A minibinder for an Actinomycetes regulatory protein

The surface this binder covers is mostly helical, with exposed aromatic and aliphatic side chains bordered by loops that offer backbone hydrogen bonds and charged groups. It belongs to a transcriptional regulatory family protein from Actinomycetes.

The target sequence, possibly a single domain: MIRDGREVHLTPTEWSMLAVLVRNRGKLVGQKELLHEVWGPAYSSETHYLRVYLAQLRRKLEIDPAHPKHLLTEAGMGYRFQE

The starting binder, 63 residues forming an opening loop and two helices: PPEPDFSEEELALIKEMQAQFKRAAREAREKGLSSSEYIKEIVRVVESYQKEFFRLRRRRRAQ

Modelled complex:
Amino acid sequence: MIRDGREVHLTPTEWSMLAVLVRNRGKLVGQKELLHEVWGPAYSSETHYLRVYLAQLRRKLEIDPAHPKHLLTEAGMGYRFQE
Amino acid sequence: PPEPDFSEEELALIKEMQAQFKRAAREAREKGLSSSEYIKEIVRVVESYQKEFFRLRRRRRAQ
């Protein structure tokens, strides 16, 4: 549960990232693919953007952002949304 | 990190998605729903908008 009573607001970037992950729920989305989908095809190596925004999403959506249950990292490979 | 570019149409759809999510979150809180039920509501909201969102983005990026 996201902090009791707190209203959740996601920015456009956060929604865009979440939409890509949800469209592919249960499946690994690679770092490059996620960058391309959210920022566009000119972005291929800026993988640290993903870490920043994933942390923001986890803070807003996970009960315990340090031990996420839904917004998962596959180390060195990418990210996965698990229902 | 920089924000991606979003068209006015994409931003309007995101505003609708955010409004529906805020309503769903409020209702879940009022009903005392579990965190797993809360996550299902997020998925439901995203799925209801994702086809149009990705259609708009493909159109913009194909040009």

Every structure and binding effect here is computed rather than measured. Each mutant is built on the current lead, initially the starting binder.

Following P1M, E3V, R29L and F53R, how does the binder compare with the current lead? It is predicted to bind far worse. In the opening loop, Val3 cannot make Glu3's hydrogen bonds to target Thr13 and Tyr53. On the second helix, Arg53 gives up Phe53's fit against target Ser16 and Ala19. Met1 keeps its predecessor's partners and position 29 stays peripheral, so the lost hydrogen bonds are plausible contributors.

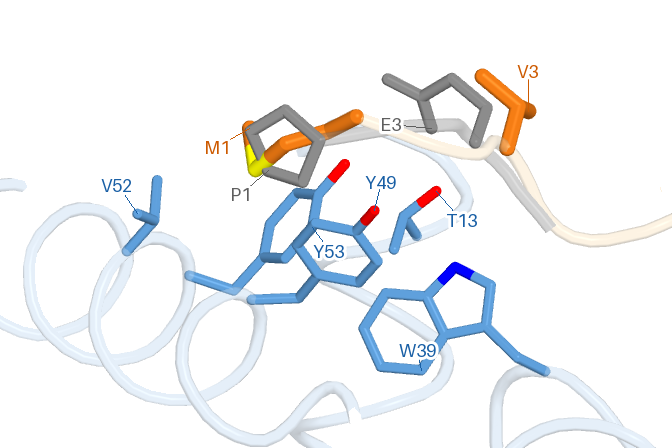
P1M and E3V near target Thr13, Tyr49 and Tyr53, with old side chains gray, new ones orange and target residues blue. The close-ups each come from a single predicted structure, whose polar contacts are dashed; the text counts only contacts that most of the models share.

How does the M17L, Q18Y mutant stack up? Far behind in predicted binding. On the first helix, Leu17 still meets target Trp15. Tyr18 finds new hydrogen bonds at target His9 but loses Gln18's to Trp15 and the Leu10 backbone, suggesting that the bulky ring puts its polar group in a less useful place.

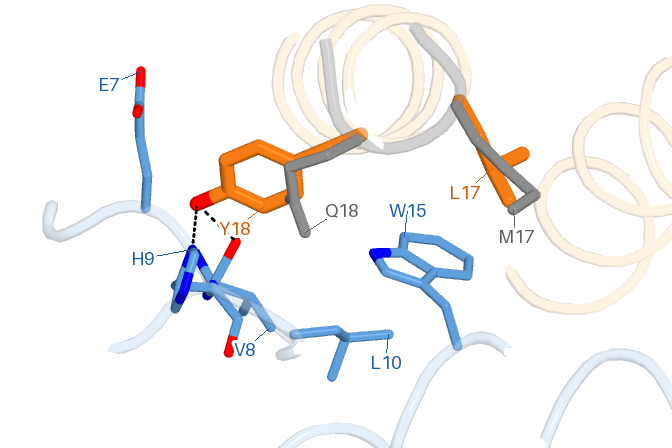
Q18Y and M17L beside target Val8, His9, Leu10 and Trp15.

Is E3N with K22H an upgrade? No, the prediction is a sideways move. Asn3 preserves the hydrogen bonds to target Thr13 and Tyr53, so a negative charge seems unnecessary there. His22 loses the salt bridge to target Glu7 but bonds to the Val8 backbone. The lead stays unchanged.

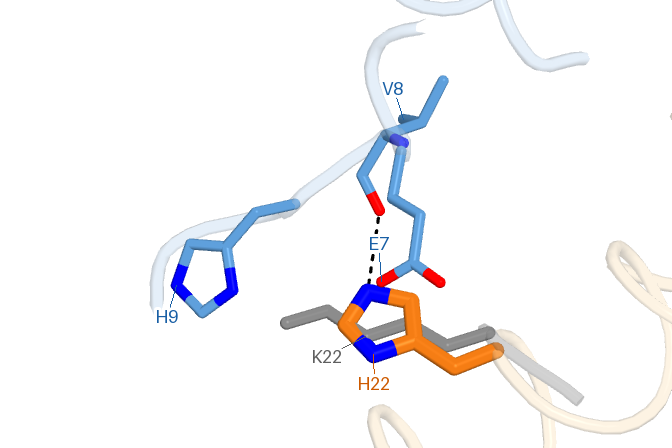
K22H with target Glu7, Val8 and His9.

Are P2I, F21I, F54M and R61T together enhancing, neutral or detrimental? Detrimental to computed affinity. Ile21 loses target Trp15, Met54 loses target Ala19 and Val20, and Thr61 has no stable partner. A new backbone hydrogen bond from Ile2 to target Tyr53 apparently cannot compensate.

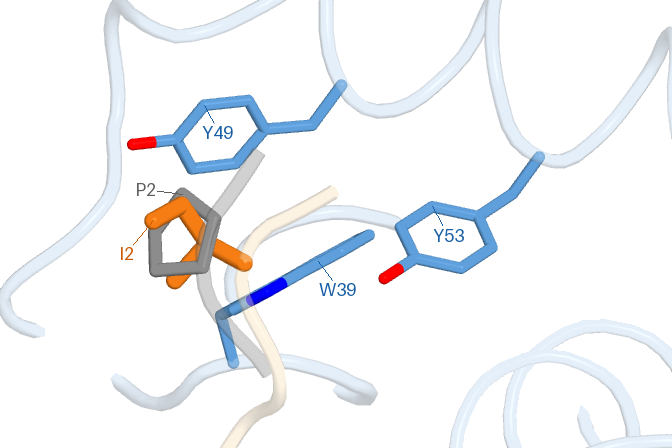
P2I among target Trp39, Tyr49 and Tyr53.

After P4T, M17Y, I39H and V43S, how does binding compare? It is expected to be much weaker. Binder Ile39 and Val43 both cover target Phe81, whereas His39 leaves that ring and Ser43 only grazes it. Polar side chains probably suit this patch poorly, though the accompanying substitutions may share the blame.

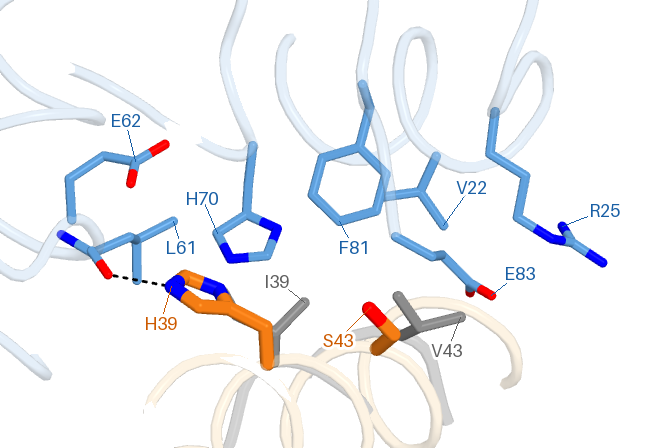
I39H and V43S near target Leu61, His70, Phe81 and Glu83.

Where does the Q18N, K22E, Q50R, L56E mutant stand? Behind the lead, by prediction. Glu22 reverses the charge facing target Glu7 and removes the salt bridge, a possible cause. The shorter Asn18 retains hydrogen bonds to target Leu10 and Trp15 but not Val8. Arg50 lies against target Arg23, and position 56 remains off the interface.

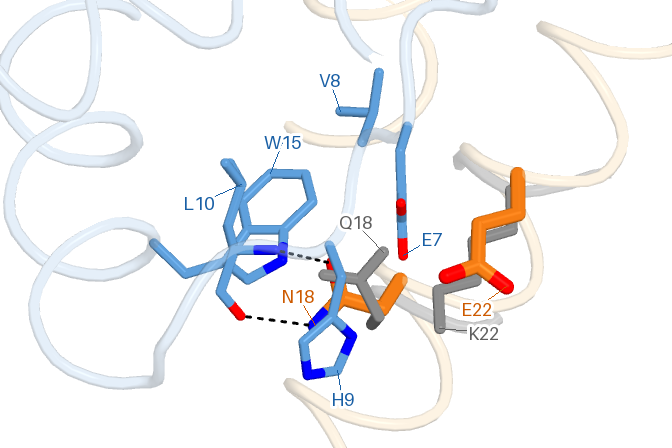
Q18N and K22E beside target Glu7, His9, Leu10 and Trp15.

Do E3K, F6W, Q18G and R61K make an upgrade? No, a predicted downgrade. Trp6 keeps the old ring's partners, but binder positions 3, 18 and 61 all lose their hydrogen bonds to the target. Glycine has no side chain to replace the amide of Gln18.

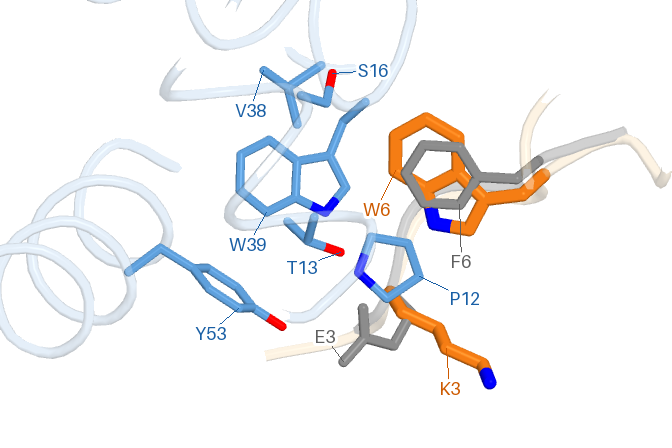
F6W and E3K near target Pro12, Thr13, Ser16 and Tyr53.

How would you classify E3N with R61I? Neutral for modelled affinity, so neither is kept. Asn3 again preserves its hydrogen bonds. Near the binder's end, Ile61 trades arginine's bonds to the backbone of target His36 and Glu37 for nonpolar contact with Pro41, suggesting those bonds are replaceable.

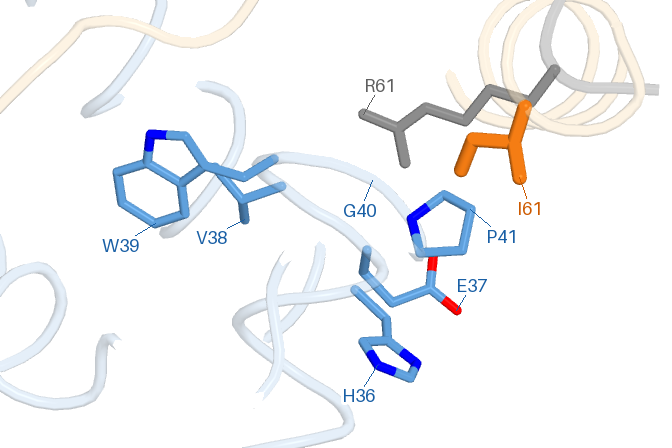
R61I alongside target His36, Glu37 and Pro41.

Following E3R, F53P, F54H and R61A, how does the binder fare? It is predicted to bind worse. Arg3 loses the hydrogen bonds to target Thr13 and Tyr53, and the other new residues make no lasting contact. Proline may also strain the second helix.

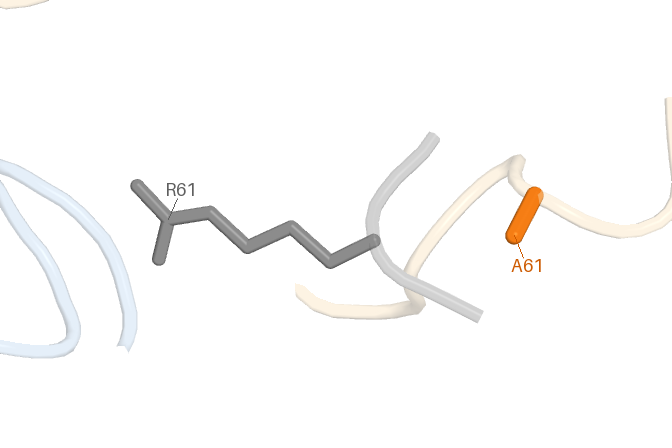
R61A, with the old binder laid onto the new pose and no target residue close enough to draw.

How does I14M with F21V measure up? It falls behind in computed binding. Met14 keeps target Pro12 but loses Trp15. Val21 still reaches target Val8 and Trp15, though presumably with less surface than a ring provides.

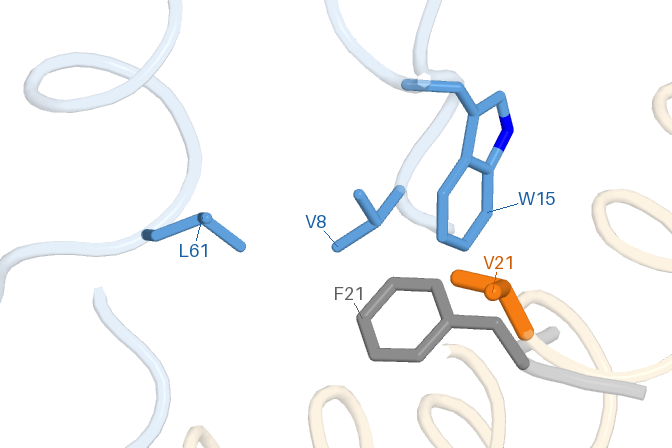
F21V with target Val8, Trp15 and Leu61.

Is P2I with Q18N an upgrade? Yes, a predicted one, and this mutant becomes the current lead. Ile2 keeps the backbone hydrogen bond to target Trp39 and the contact with Tyr49, while Asn18 holds target Leu10 and Trp15. Those local contacts hardly explain the gain, although binder Arg57 acquires a salt bridge to target Glu37. Both substitutions appear in earlier losing mutants, a warning against judging one change by its companions.

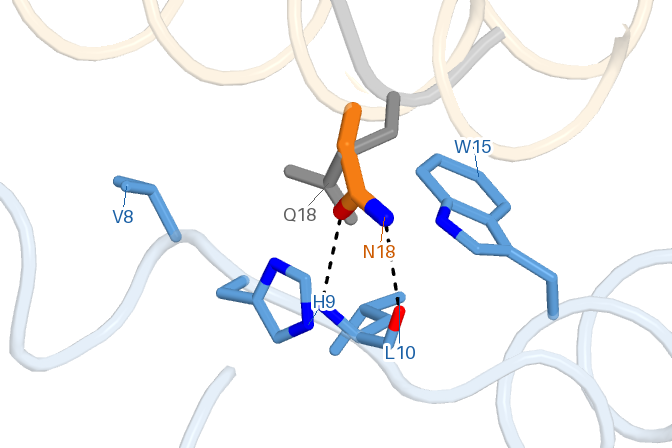
Q18N beside target Val8, His9, Leu10 and Trp15.

Is the combination P4L, F6L, F54L and R61L enhancing, neutral or detrimental? Strongly detrimental to predicted affinity. Binder Leu6 loses target Thr13 and Ser16, Leu54 loses target Ala19 and Val20, and binder position 61 disengages. Leucine is hydrophobic, but apparently cannot span what these flat rings cover.

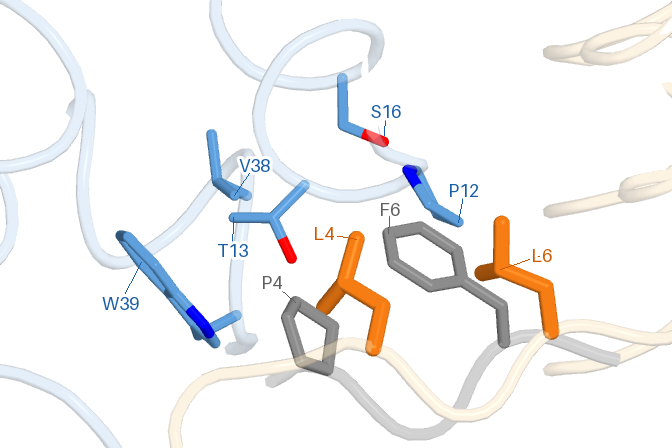
P4L and F6L near target Pro12, Thr13, Ser16 and Trp39.

With F21Y and I42V, how does the binder compare? It is predicted to bind better, and both substitutions carry forward. Tyr21 keeps an aromatic ring against target Val8 and Trp15. On the second helix, Val42 settles against target Leu18, which Ile42 only brushes. The smaller residue may allow a closer fit, but neither change is tested alone.

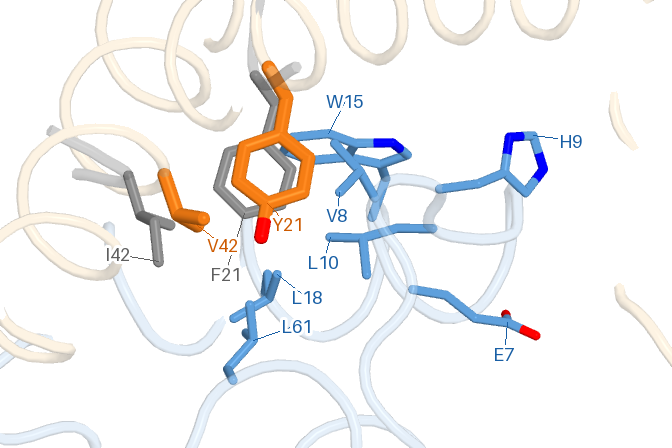
F21Y and I42V among target Val8, Trp15, Leu18 and Leu61.

How does I14V with F54M stack up against this lead? Behind it in modelled binding. Val14 retains target Pro12 and Trp15, while Met54 again surrenders target Ala19 and Val20, and binder Arg57 loses its salt bridge. The missing ring is the likelier cause.

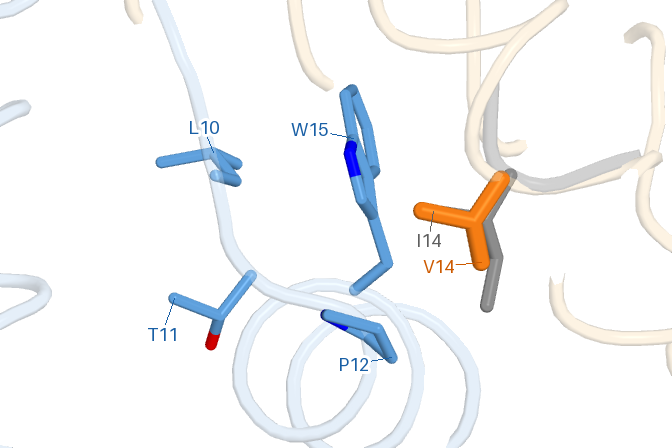
I14V beside target Pro12 and Trp15.

Is V43A with F54T an upgrade? No, a computed downgrade. Ala43 retains target Phe81 but no longer reaches Val22 or Glu83, and Thr54 merely skims target Arg23. Both seem too small for their sites.

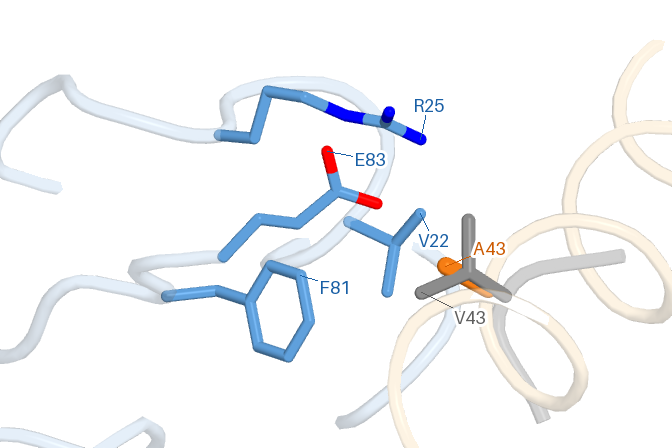
V43A near target Val22, Phe81 and Glu83.

How would you classify A25V, Y38F, F53L and R61M together? Enhancing for predicted affinity, and all four join the lead. Binder Phe38 now meets target Leu61, Met61 rests on target Trp39 and Gly40, and Tyr21 adds target His9, Leu10 and Leu61. Val25 stays marginal and Leu53 makes less contact than the old ring, so closer packing elsewhere may outweigh that loss.

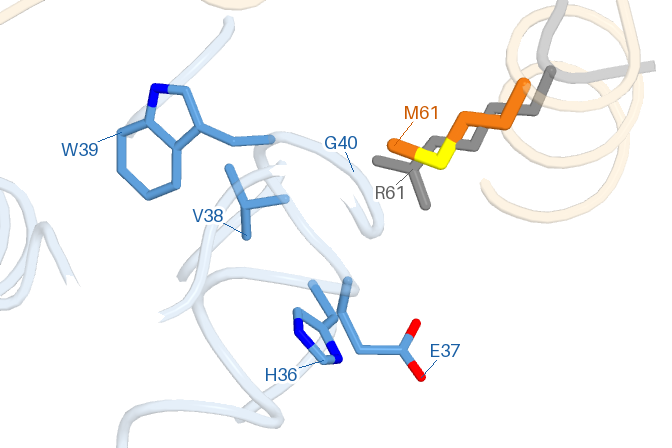
R61M alongside target Glu37, Trp39 and Gly40.

Following I2V, N18L, Y21F and I39V, how does binding compare? It is expected to be far weaker. The valines keep their predecessors' partners, but binder Leu18 cannot make the amide's hydrogen bonds to target Leu10 and Trp15, and Phe21 loses target His9 and Leu61. The damage probably centres on the first helix.

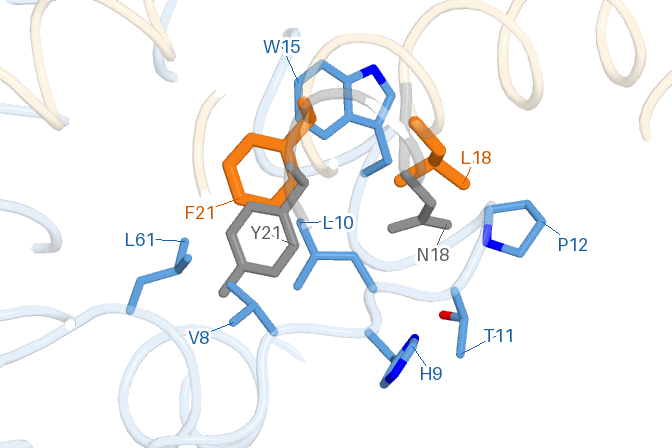
Y21F and N18L with target His9, Leu10, Trp15 and Leu61.

Where does the N18I, Y21Q mutant stand? Far behind in predicted binding. Both new residues touch only target Trp15. Losing the amide's hydrogen bonds together with the ring's broad contact likely loosens the hold on the target loop from Val8 to Leu10.

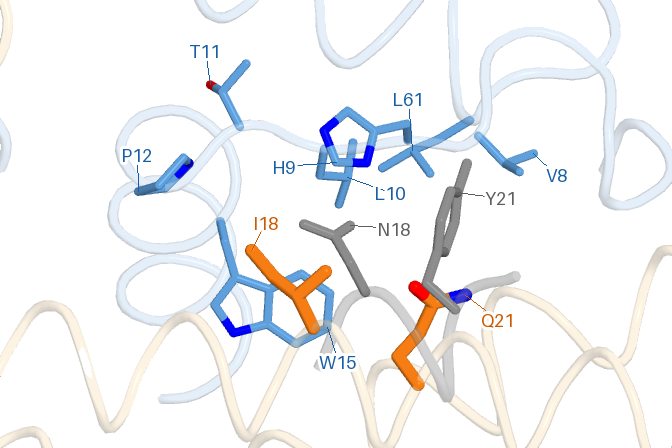
Y21Q and N18I with target Val8, His9, Leu10 and Trp15.

The best design overall carries P2I, Q18N, F21Y, A25V, Y38F, I42V, F53L and R61M. It is predicted to bind far better than the start, with a confidently modelled interface.

Its sequence: PIEPDFSEEELALIKEMNAQYKRAVREAREKGLSSSEFIKEVVRVVESYQKELFRLRRRRMAQ

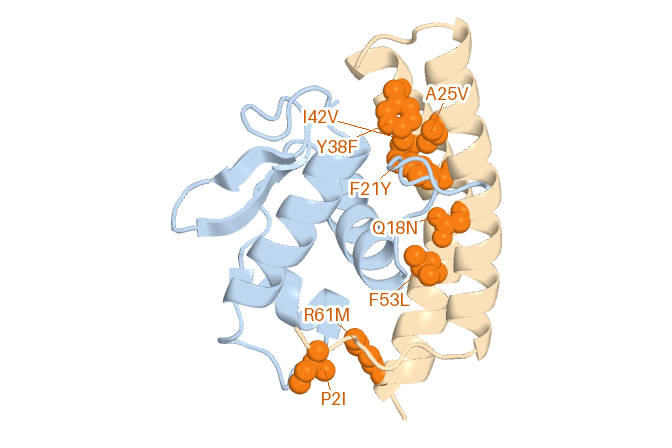
The final complex, with the target pale blue, the binder pale orange and side chains that differ from the start as orange spheres.

What, then, does this target want? Because the substitutions come in groups, each preference is an inference. Around target Trp15 and the neighbouring loop, the predictions favor an amide at binder position 18, asparagine in the best design, that bonds to Trp15 and the Leu10 backbone. Beside it they favor an aromatic ring at 21, especially tyrosine, with Ile14 retained. In the binder's opening loop, they favor Phe6 and either glutamate or asparagine at 3, bonding to target Thr13 and Tyr53.

Along the binder's second helix, the predictions favor nonpolar residues at 38 and 42 against target Leu61, branched hydrophobic ones at 39 and 43 over target Phe81, and Phe54 across target Ala19, Val20 and Arg23. Binder positions 53 and 61 allow some latitude, accepting leucine and methionine respectively. The predictions argue against removing the amide at 18, replacing the rings at 21 or 54 with aliphatic or small polar side chains, putting a positive charge at 3, or covering target Phe81 with small or polar residues.